Researcher: The target is the TnpV protein from Ructibacterium gallinarum.

Target sequence: MTELTYTQNGDYLMPDLTAEVQSQRIGKYGMIRLKFLKNNRRSLYSAMKIKGTLMEHLTEMDKIAREQVEGMVSQMAQAESVTEQMKADNPLEWTRRMNNFKHSAEEIVISSLLHS

Starting minibinder: SLEEKILKELKNFYESIKEDLEEYSPGQIREFMELFLEMAEEDLNEVIKDKKEIKRIMKKVRKRAKEYLKDLLNQ

Predicted complex (target, then binder):
């Protein structure tokens, strides 16, 4: 359970916005989630900030989104027979196909998870 | 100081997205700075009554944040 911590700055006790002892990955999906919350879920954003759970939420959402995208890309690659042998034989085409899978997976995950 | 605290936290924020920075334009990366600074200013408003003091702190922070971001983007 994450607790909001505070740092004394002269006469002021100010909440910590980042976890100084834990290096966690907010990542690009976490940033997409943050932007969505600030723009479309203002009350939830404020509640998470006050409770000190915002950064934990963003890192969790990034982890879940990344796992979903990676799983969907793996399924798409298998369905279209995009293999490690293809990577060796034609790395440019392999990269193009894998990037296309990733963009398609990201569109789904953004709309279904990050923008909910 | 509050200025130093906010700048340290900004740097931590960028470390948390460092692995994905190449996927964003410089304009988007500057937008992330503004998102973070808005969050910090919200926190200042919760602890400081004097709005002139908040503006003074944020002016100093924004100047140094822009310098940090300029260095980050020129790496």
């Amino acid at each position: 359970m994450t607790e909001l911590t505070y740092t004394q700055n002269g006469d002021y006790l100010m909440p910590d916005l980042t976890a100084e002892v834990q290096s966690q990955r907010i990542g690009k999906y976490g940033m997409i989630r943050l932007k969505f919350l600030k723009n479309n879920r203002r009350s939830l954003y404020s509640a998470m900030k006050i409770k000190g759970t915002l950064m934990e939420h963003l890192t969790e959402m990034d982890k879940i989104a990344r796992e979903q995208v990676e799983g969907m890309v793996s399924q798409m690659a298998q369905a279209e027979s995009v293999t490690e042998q293809m990577k060796a034989d034609n790395p440019l085409e392999w990269t193009r196909r894998m990037n296309n899978f990733k963009h398609s997976a990201e569109e789904i995950v953004i709309s279904s998870l990050l923008h909910s | 100081s509050l200025e130093e605290k906010i700048l340290k936290e900004l740097k931590n924020f960028y470390e948390s997205i460092k692995e994905d920075l190449e996927e964003y334009s410089p304009g988007q990366i500057r937008e992330f700075m503004e998102l973070f600074l808005e969050m910090a200013e919200e926190d200042l408003n919760e602890v400081i009554k004097d709005k002139k003091e908040i503006k003074r702190i944020m002016k100093k922070v924004r100047k140094r944040a822009k310098e940090y971001l300029k260095d980050l983007l020129n790496q």

All structures and outcomes here are computed predictions, not measurements.

What happens with Asp20Asn in the binder?

Modeller: Asp20, in a loop, forms salt bridges with target Arg25 and Arg66, contacts Gly27 and the Lys28 backbone, and lies near the target's like-charged Asp62. The predicted effect is positive, so this becomes the template, the design that further changes build on. Asn20 has no steady contact, but the binder shifts: its Glu23 gains a backbone hydrogen bond with target Lys28, and its Phe32 reaches target Ile32. Relief of charge repulsion may outweigh the lost bridges.

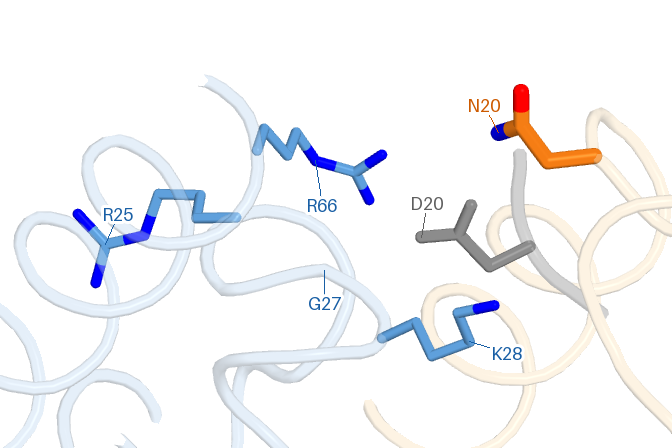
Asp20Asn with target Arg25, Gly27, Lys28 and Arg66, showing the old side chain in gray, the new in orange and target residues in blue. Here and below, any dashes link polar atoms that lie close in one sampled model; a bond that most other predictions lack is treated as absent in the text.

Researcher: And Glu15Asp + Met39Val?

Modeller: Glu15, in helix 1, has no steady partner, while Met39, in helix 2, rests against target Val21, Leu34, Lys38 and Tyr45. The pair has a positive predicted effect and joins the template. Asp15 stays free, and Val39 keeps only target Lys38 as the pose moves. The contacts don't explain the gain.

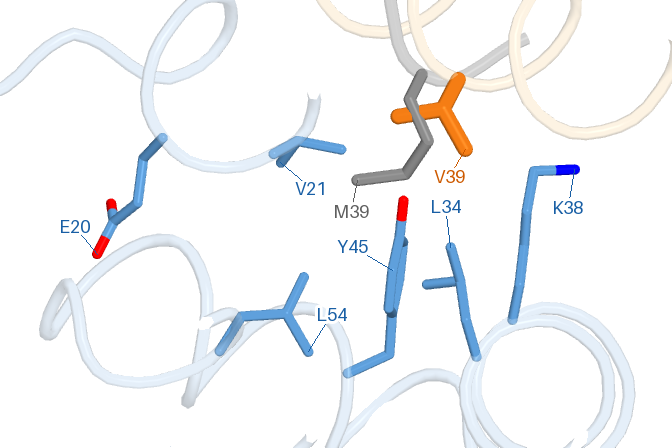
Met39Val with target Val21, Leu34, Lys38 and Tyr45.

Researcher: What about Glu23Asp + Glu31Gln + Phe36Val?

Modeller: Loop residue Glu23 pairs with target Arg66 and hydrogen-bonds to Lys28. In helix 2, Glu31 pairs with target Lys35, and Phe36 has no lasting contact. The prediction is strongly negative. In a shifted pose, Asp23 trades target Arg66 for Lys102, Gln31 only hydrogen-bonds to target Lys35, and Val36 grazes target Met31. Poorer charge pairing may contribute, though no change is isolated.

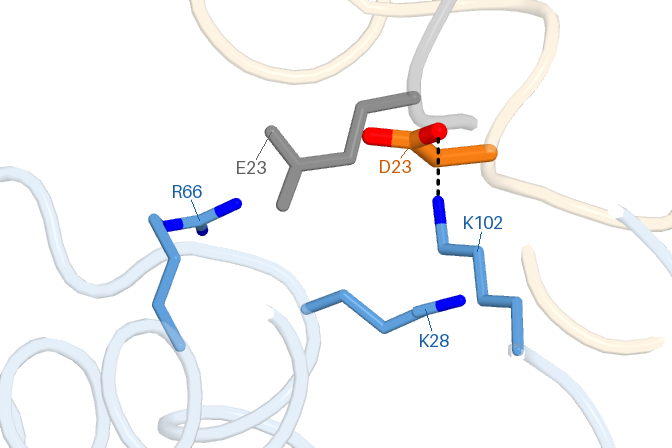
Glu23Asp with target Lys28, Arg66 and Lys102.

Researcher: How does Phe32Val + Phe36Gln + Val39Gly fare?

Modeller: Along helix 2, Phe32 lies against target Lys28, Met31 and Ile32, Phe36 has no steady partner, and Val39 meets target Lys38. The predicted effect is very negative, and the binder cannot be placed reliably. It probably loses hydrophobic packing, and glycine may loosen the helix.

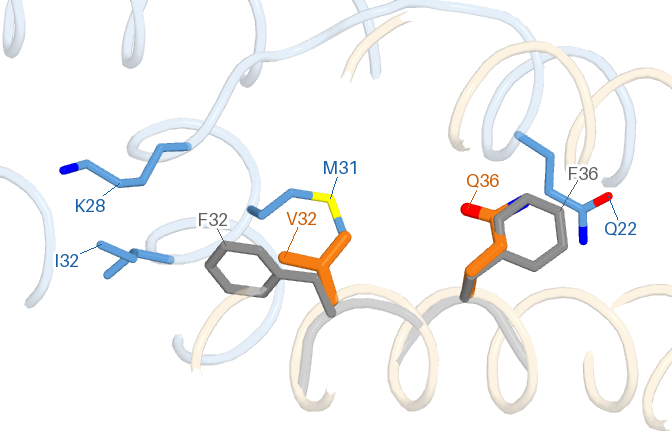
Phe32Val + Phe36Gln laid onto the earlier pose, with target Gln22, Lys28, Met31 and Ile32.

Researcher: And Asn12Phe + Phe13Leu, in helix 1?

Modeller: Asn12 holds no steady contact, and Phe13 leans on target Met31. This candidate comes out strongly negative. The binder moves, with Phe12 against target Gln24 and Leu13 hardly reaching target Met31. The new ring may draw the helix into a poorer position.

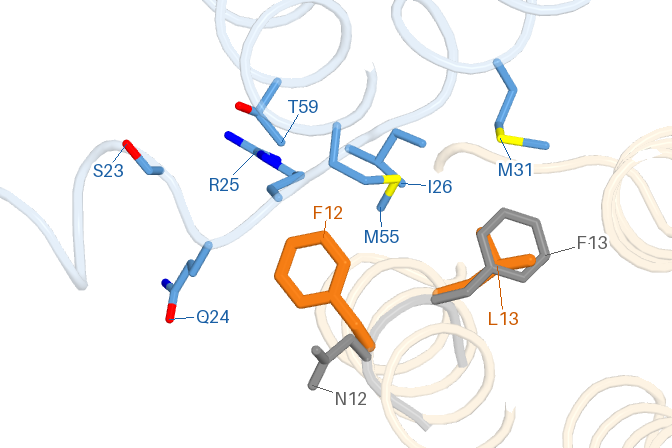
Asn12Phe + Phe13Leu with target Gln24, Ile26 and Met31, the old binder laid onto the new pose.

Researcher: What about Phe13Leu + Glu46Asp?

Modeller: Phe13 contacts target Met31, and Glu46 pairs with target Lys49. The predicted effect is about neutral, so the template stays. Both contacts survive a shift in pose, which suggests that leucine can supply the packing here and aspartate the charge.

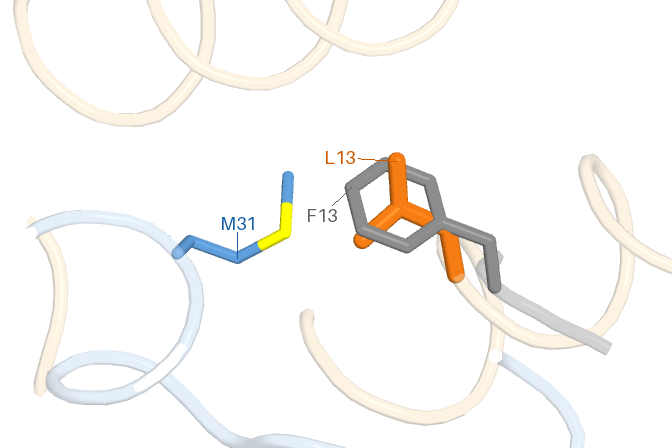
Phe13Leu with target Met31.

Researcher: What does Glu42Asp do?

Modeller: Glu42, in helix 2, bridges to target Arg42 and Lys49 and hydrogen-bonds to target Tyr45. The outcome is essentially neutral, and the change is not kept. The pose adjusts and Asp42 pairs with target Lys38 instead. This basic patch seems to offer a shorter acid another partner.

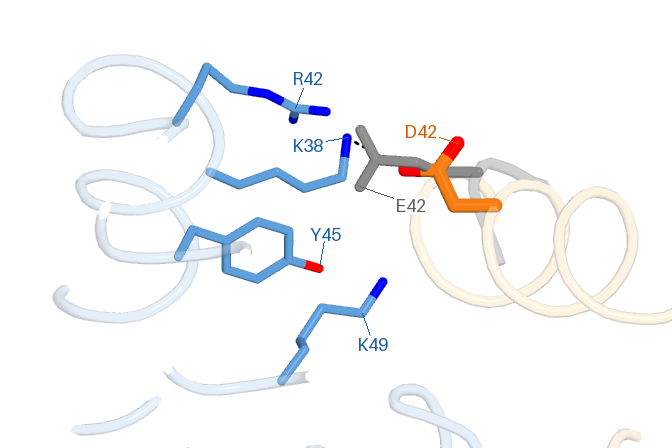
Glu42Asp with target Lys38, Arg42, Tyr45 and Lys49.

Researcher: And Phe32Asn + Phe36Tyr + Val39Pro?

Modeller: Phe32 covers target Lys28, Met31 and Ile32, Phe36 lacks a steady contact, and Val39 touches target Lys38. A large negative effect is predicted, with no dependable pose. Asparagine is a poor match for a hydrophobic patch and proline disrupts helices, so either could be responsible.

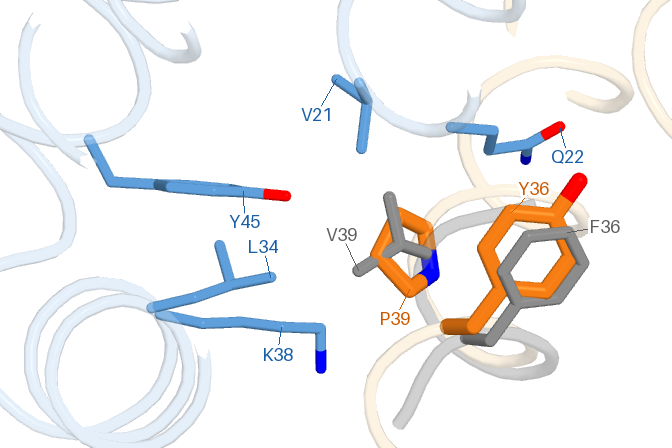
Phe36Tyr + Val39Pro laid onto the earlier pose, with target Val21, Leu34, Lys38 and Tyr45.

Researcher: How about Glu19Asp + Tyr24Arg?

Modeller: Glu19, in helix 1, pairs with target Arg25, and loop residue Tyr24 rests on target Lys28. Together the changes are strongly negative, leaving the modelled placement uncertain. Plausibly, arginine replaces aromatic packing with repulsion beside that lysine.

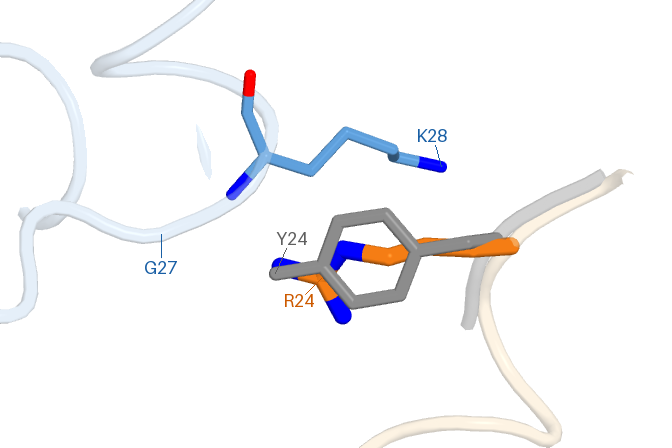
Tyr24Arg laid onto the earlier pose, with target Gly27 and Lys28.

Researcher: What about Asn12Phe alone?

Modeller: Asn12 has no steady partner. The predicted effect is negative. Phe12 only brushes target Gln24 and the pose shifts, so the ring seems to add bulk without useful packing. The setback is milder than with Phe13Leu alongside, suggesting that leucine's tolerance depends on its neighbours.

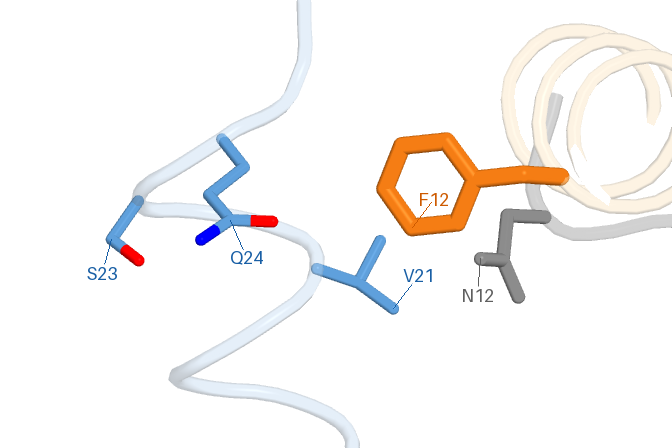
Asn12Phe with target Val21, Ser23 and Gln24.

Researcher: And Glu42Gln?

Modeller: Glu42 engages target Arg42, Lys49 and Tyr45. Here the prediction is sharply negative. Gln42 makes only glancing contact with target Lys38, Tyr45 and Lys49. Glutamine keeps the size but loses the charge, whereas the tolerated aspartate does the reverse, so charge appears to be what matters.

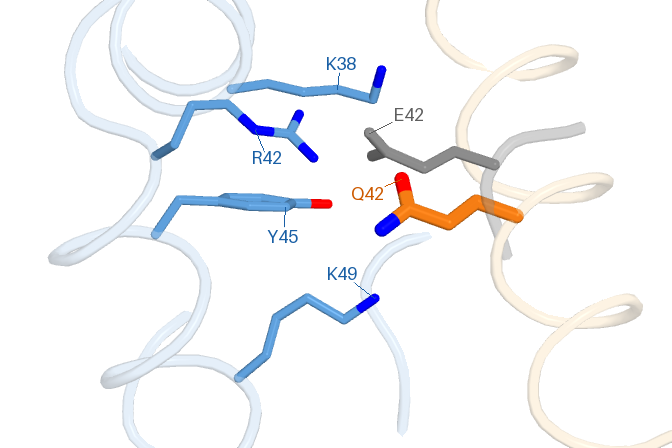
Glu42Gln with target Lys38, Arg42, Tyr45 and Lys49.

Researcher: What comes of Glu19Asp + Gln28Glu + Glu46Asp?

Modeller: Glu19 pairs with target Arg25, Gln28 in helix 2 skims target Lys28, and Glu46 pairs with target Lys49. The predicted effect is positive, and all three enter the template. Asp19 loses its bridge, Glu28 gains one with target Lys28, and Asp46 keeps target Lys49. The new bridge is a plausible cause, but it is not tested alone.

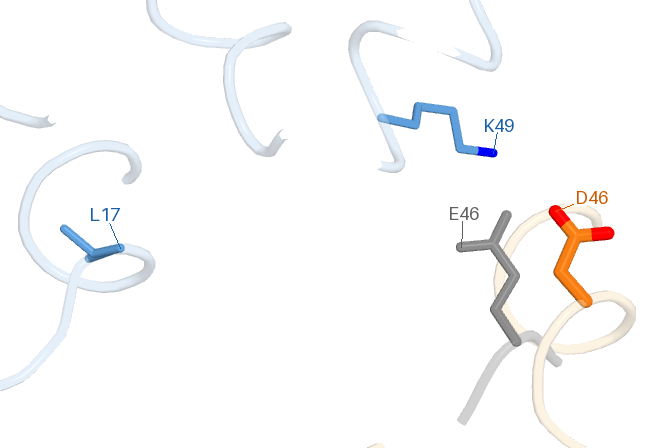
Glu46Asp with target Leu17 and Lys49.

Researcher: How does Asn12Phe + Phe36Tyr do?

Modeller: Neither original residue touches the target steadily. The result is negative. Phe12 grazes target Gln24, Tyr36 finds no partner, and binder Glu23 stops packing against target Lys28. This fits the earlier cost of Phe12, although the tyrosine's share is unknown.

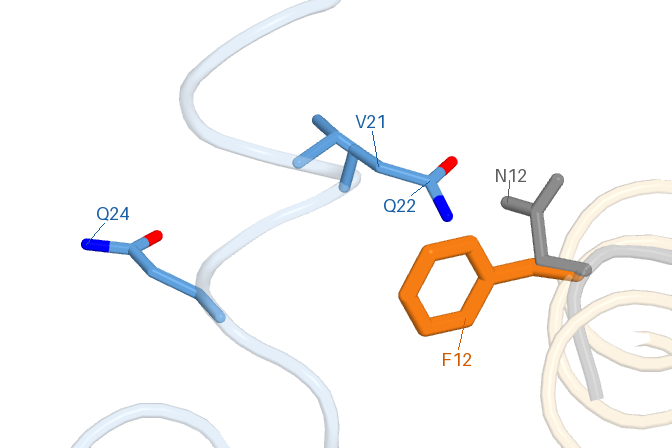
Asn12Phe with target Val21, Gln22 and Gln24.

Researcher: And Glu38Tyr?

Modeller: Glu38, in helix 2, forms a salt bridge with target Lys38. Replacing it has a strongly negative predicted effect, and no trustworthy arrangement emerges. The lost charge, the added bulk or both could explain that.

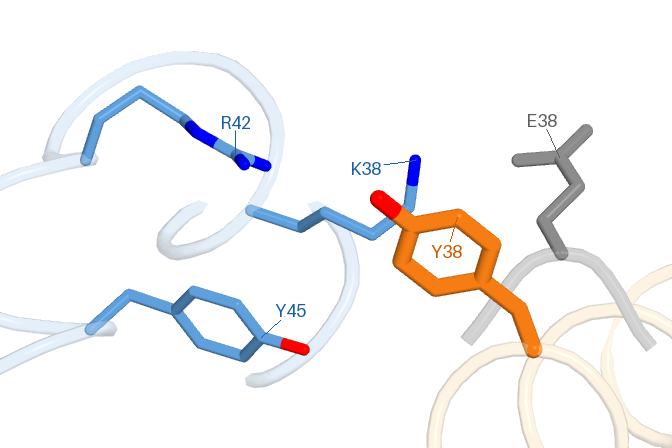
Glu38Tyr with target Lys38, Arg42 and Tyr45.

Researcher: What about Asn12Leu + Glu23Phe + Glu42Lys?

Modeller: Asn12 is unengaged. Glu23 now bridges to target Arg25 and Arg66 and contacts Lys28, close to the target's Asp62. Glu42 pairs with target Arg42 and Lys49. The effect is heavily negative, with the complex left uncertain. Two acids disappear, and the basic patch probably repels the binder's new lysine.

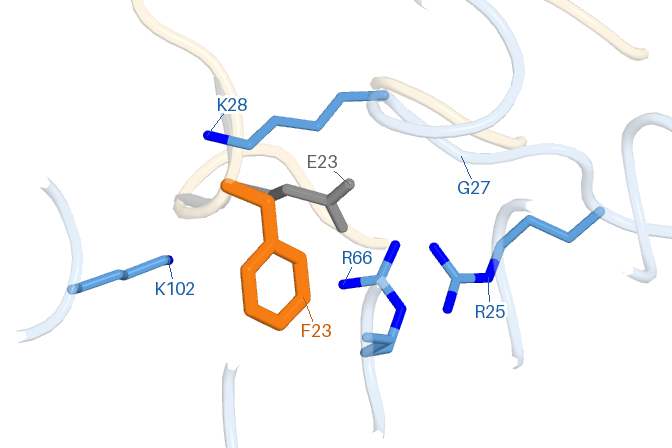
Glu23Phe laid onto the earlier pose, with target Arg25, Lys28 and Arg66.

Researcher: And Glu31His + Glu42Ala + Asp43Glu?

Modeller: These helix 2 acids all form salt bridges: Glu31 with target Lys35, Glu42 with target Arg42 and Lys49, and Asp43 with that same Lys49. The prediction is very negative and gives no reliable placement. Losing the charge at binder position 42 could suffice, judging by Glu42Gln, so the other changes are hard to assess.

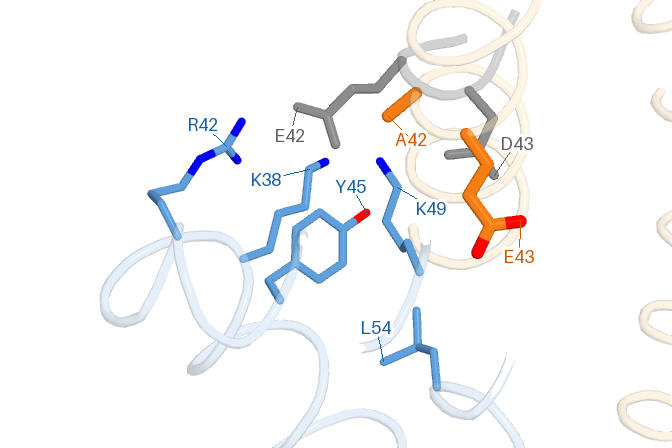
Glu42Ala + Asp43Glu with target Lys38, Arg42, Tyr45 and Lys49.

Researcher: What does Glu23Met do?

Modeller: Glu23 pairs with target Arg25 and Arg66 and lies against Lys28. A negative effect is predicted. Met23 retains only the backbone hydrogen bond with target Lys28. The shifted binder gains packing from Phe13 to target Ser23 and from Glu31 to target Lys35, apparently too little to replace the salt bridges.

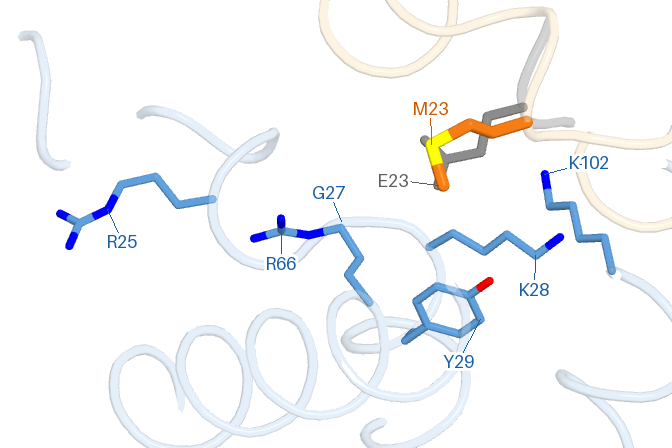
Glu23Met with target Arg25, Lys28 and Arg66.

Researcher: How about Asn20Gly + Asp46Glu + Arg64Glu?

Modeller: Asn20 just reaches target Arg25, Asp46 pairs with target Lys49, and Arg64, in helix 3, has no steady target contact. The candidate is strongly negative, with an unreliable pose. The contacts don't explain it, since earlier templates carry Glu46. A looser loop or a disturbed binder fold is possible.

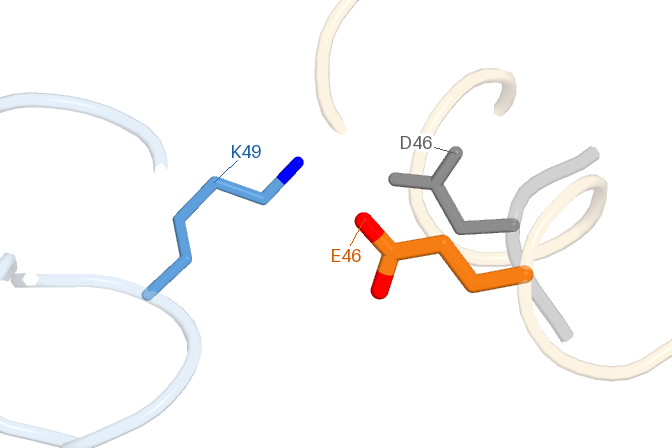
Asp46Glu laid onto the earlier pose, with target Lys49.

Researcher: And Asn12Glu + Phe13Gln + Glu31Arg?

Modeller: Asn12 has no partner, Phe13 sits on target Met31, and Glu31 pairs with target Lys35. The predicted effect is severely negative, and the binder's position is unresolved. Likely contributors are a polar group facing the methionine and a positive charge facing the lysine.

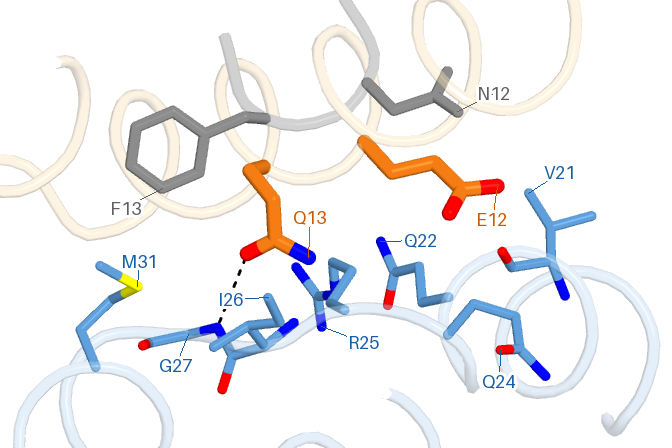
Asn12Glu + Phe13Gln with target Gln24, Ile26 and Met31.

Researcher: Which design comes out best overall?

Modeller: The template carrying Glu15Asp + Glu19Asp + Asp20Asn + Gln28Glu + Met39Val + Glu46Asp. Against the start, the predicted effect is strongly positive, and the interface is modelled with confidence.

Final sequence: SLEEKILKELKNFYDSIKDNLEEYSPGEIREFMELFLEVAEEDLNDVIKDKKEIKRIMKKVRKRAKEYLKDLLNQ

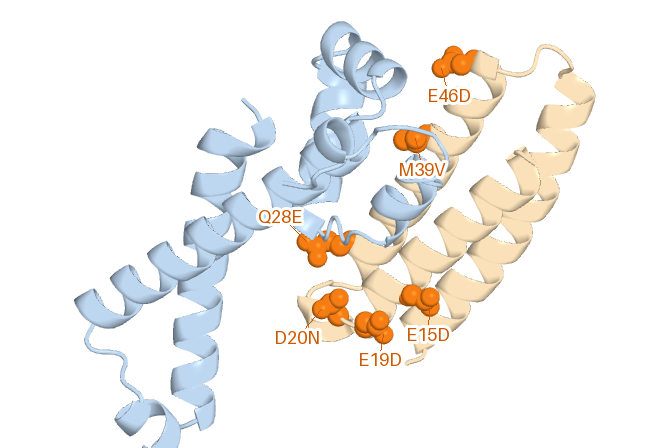
The final complex, with the target pale blue, the binder pale orange and side chains that differ from the start as orange spheres.

Researcher: What does this target want from a binder?

Modeller: The predictions favor acids around a small hydrophobic patch. Binder Glu23 pairs with target Arg25 and Arg66, while binder Glu28, Glu31 and Glu38 meet target Lys28, Lys35 and Lys38, respectively. Binder Glu42, Asp43 and Asp46 gather around target Lys49, with Glu42 also reaching target Arg42. Single changes support acids at binder positions 23, 38 and 42 most directly, and at 42 either acid serves.

For packing, binder Phe13, Phe32 and Leu35 cover target Met31 and its neighbours, binder Tyr24 rests on target Lys28, and a compact valine at 39 meets target Lys38. The predictions favor keeping these hydrophobic or aromatic, though that evidence comes from combined changes, and Leu35 is never varied.

They disfavor removing those key acids or placing phenylalanine at binder position 12. With less certainty, they also argue against positive charges facing the target's basic residues, polar side chains at binder positions 13 and 32, and glycine or proline within helix 2.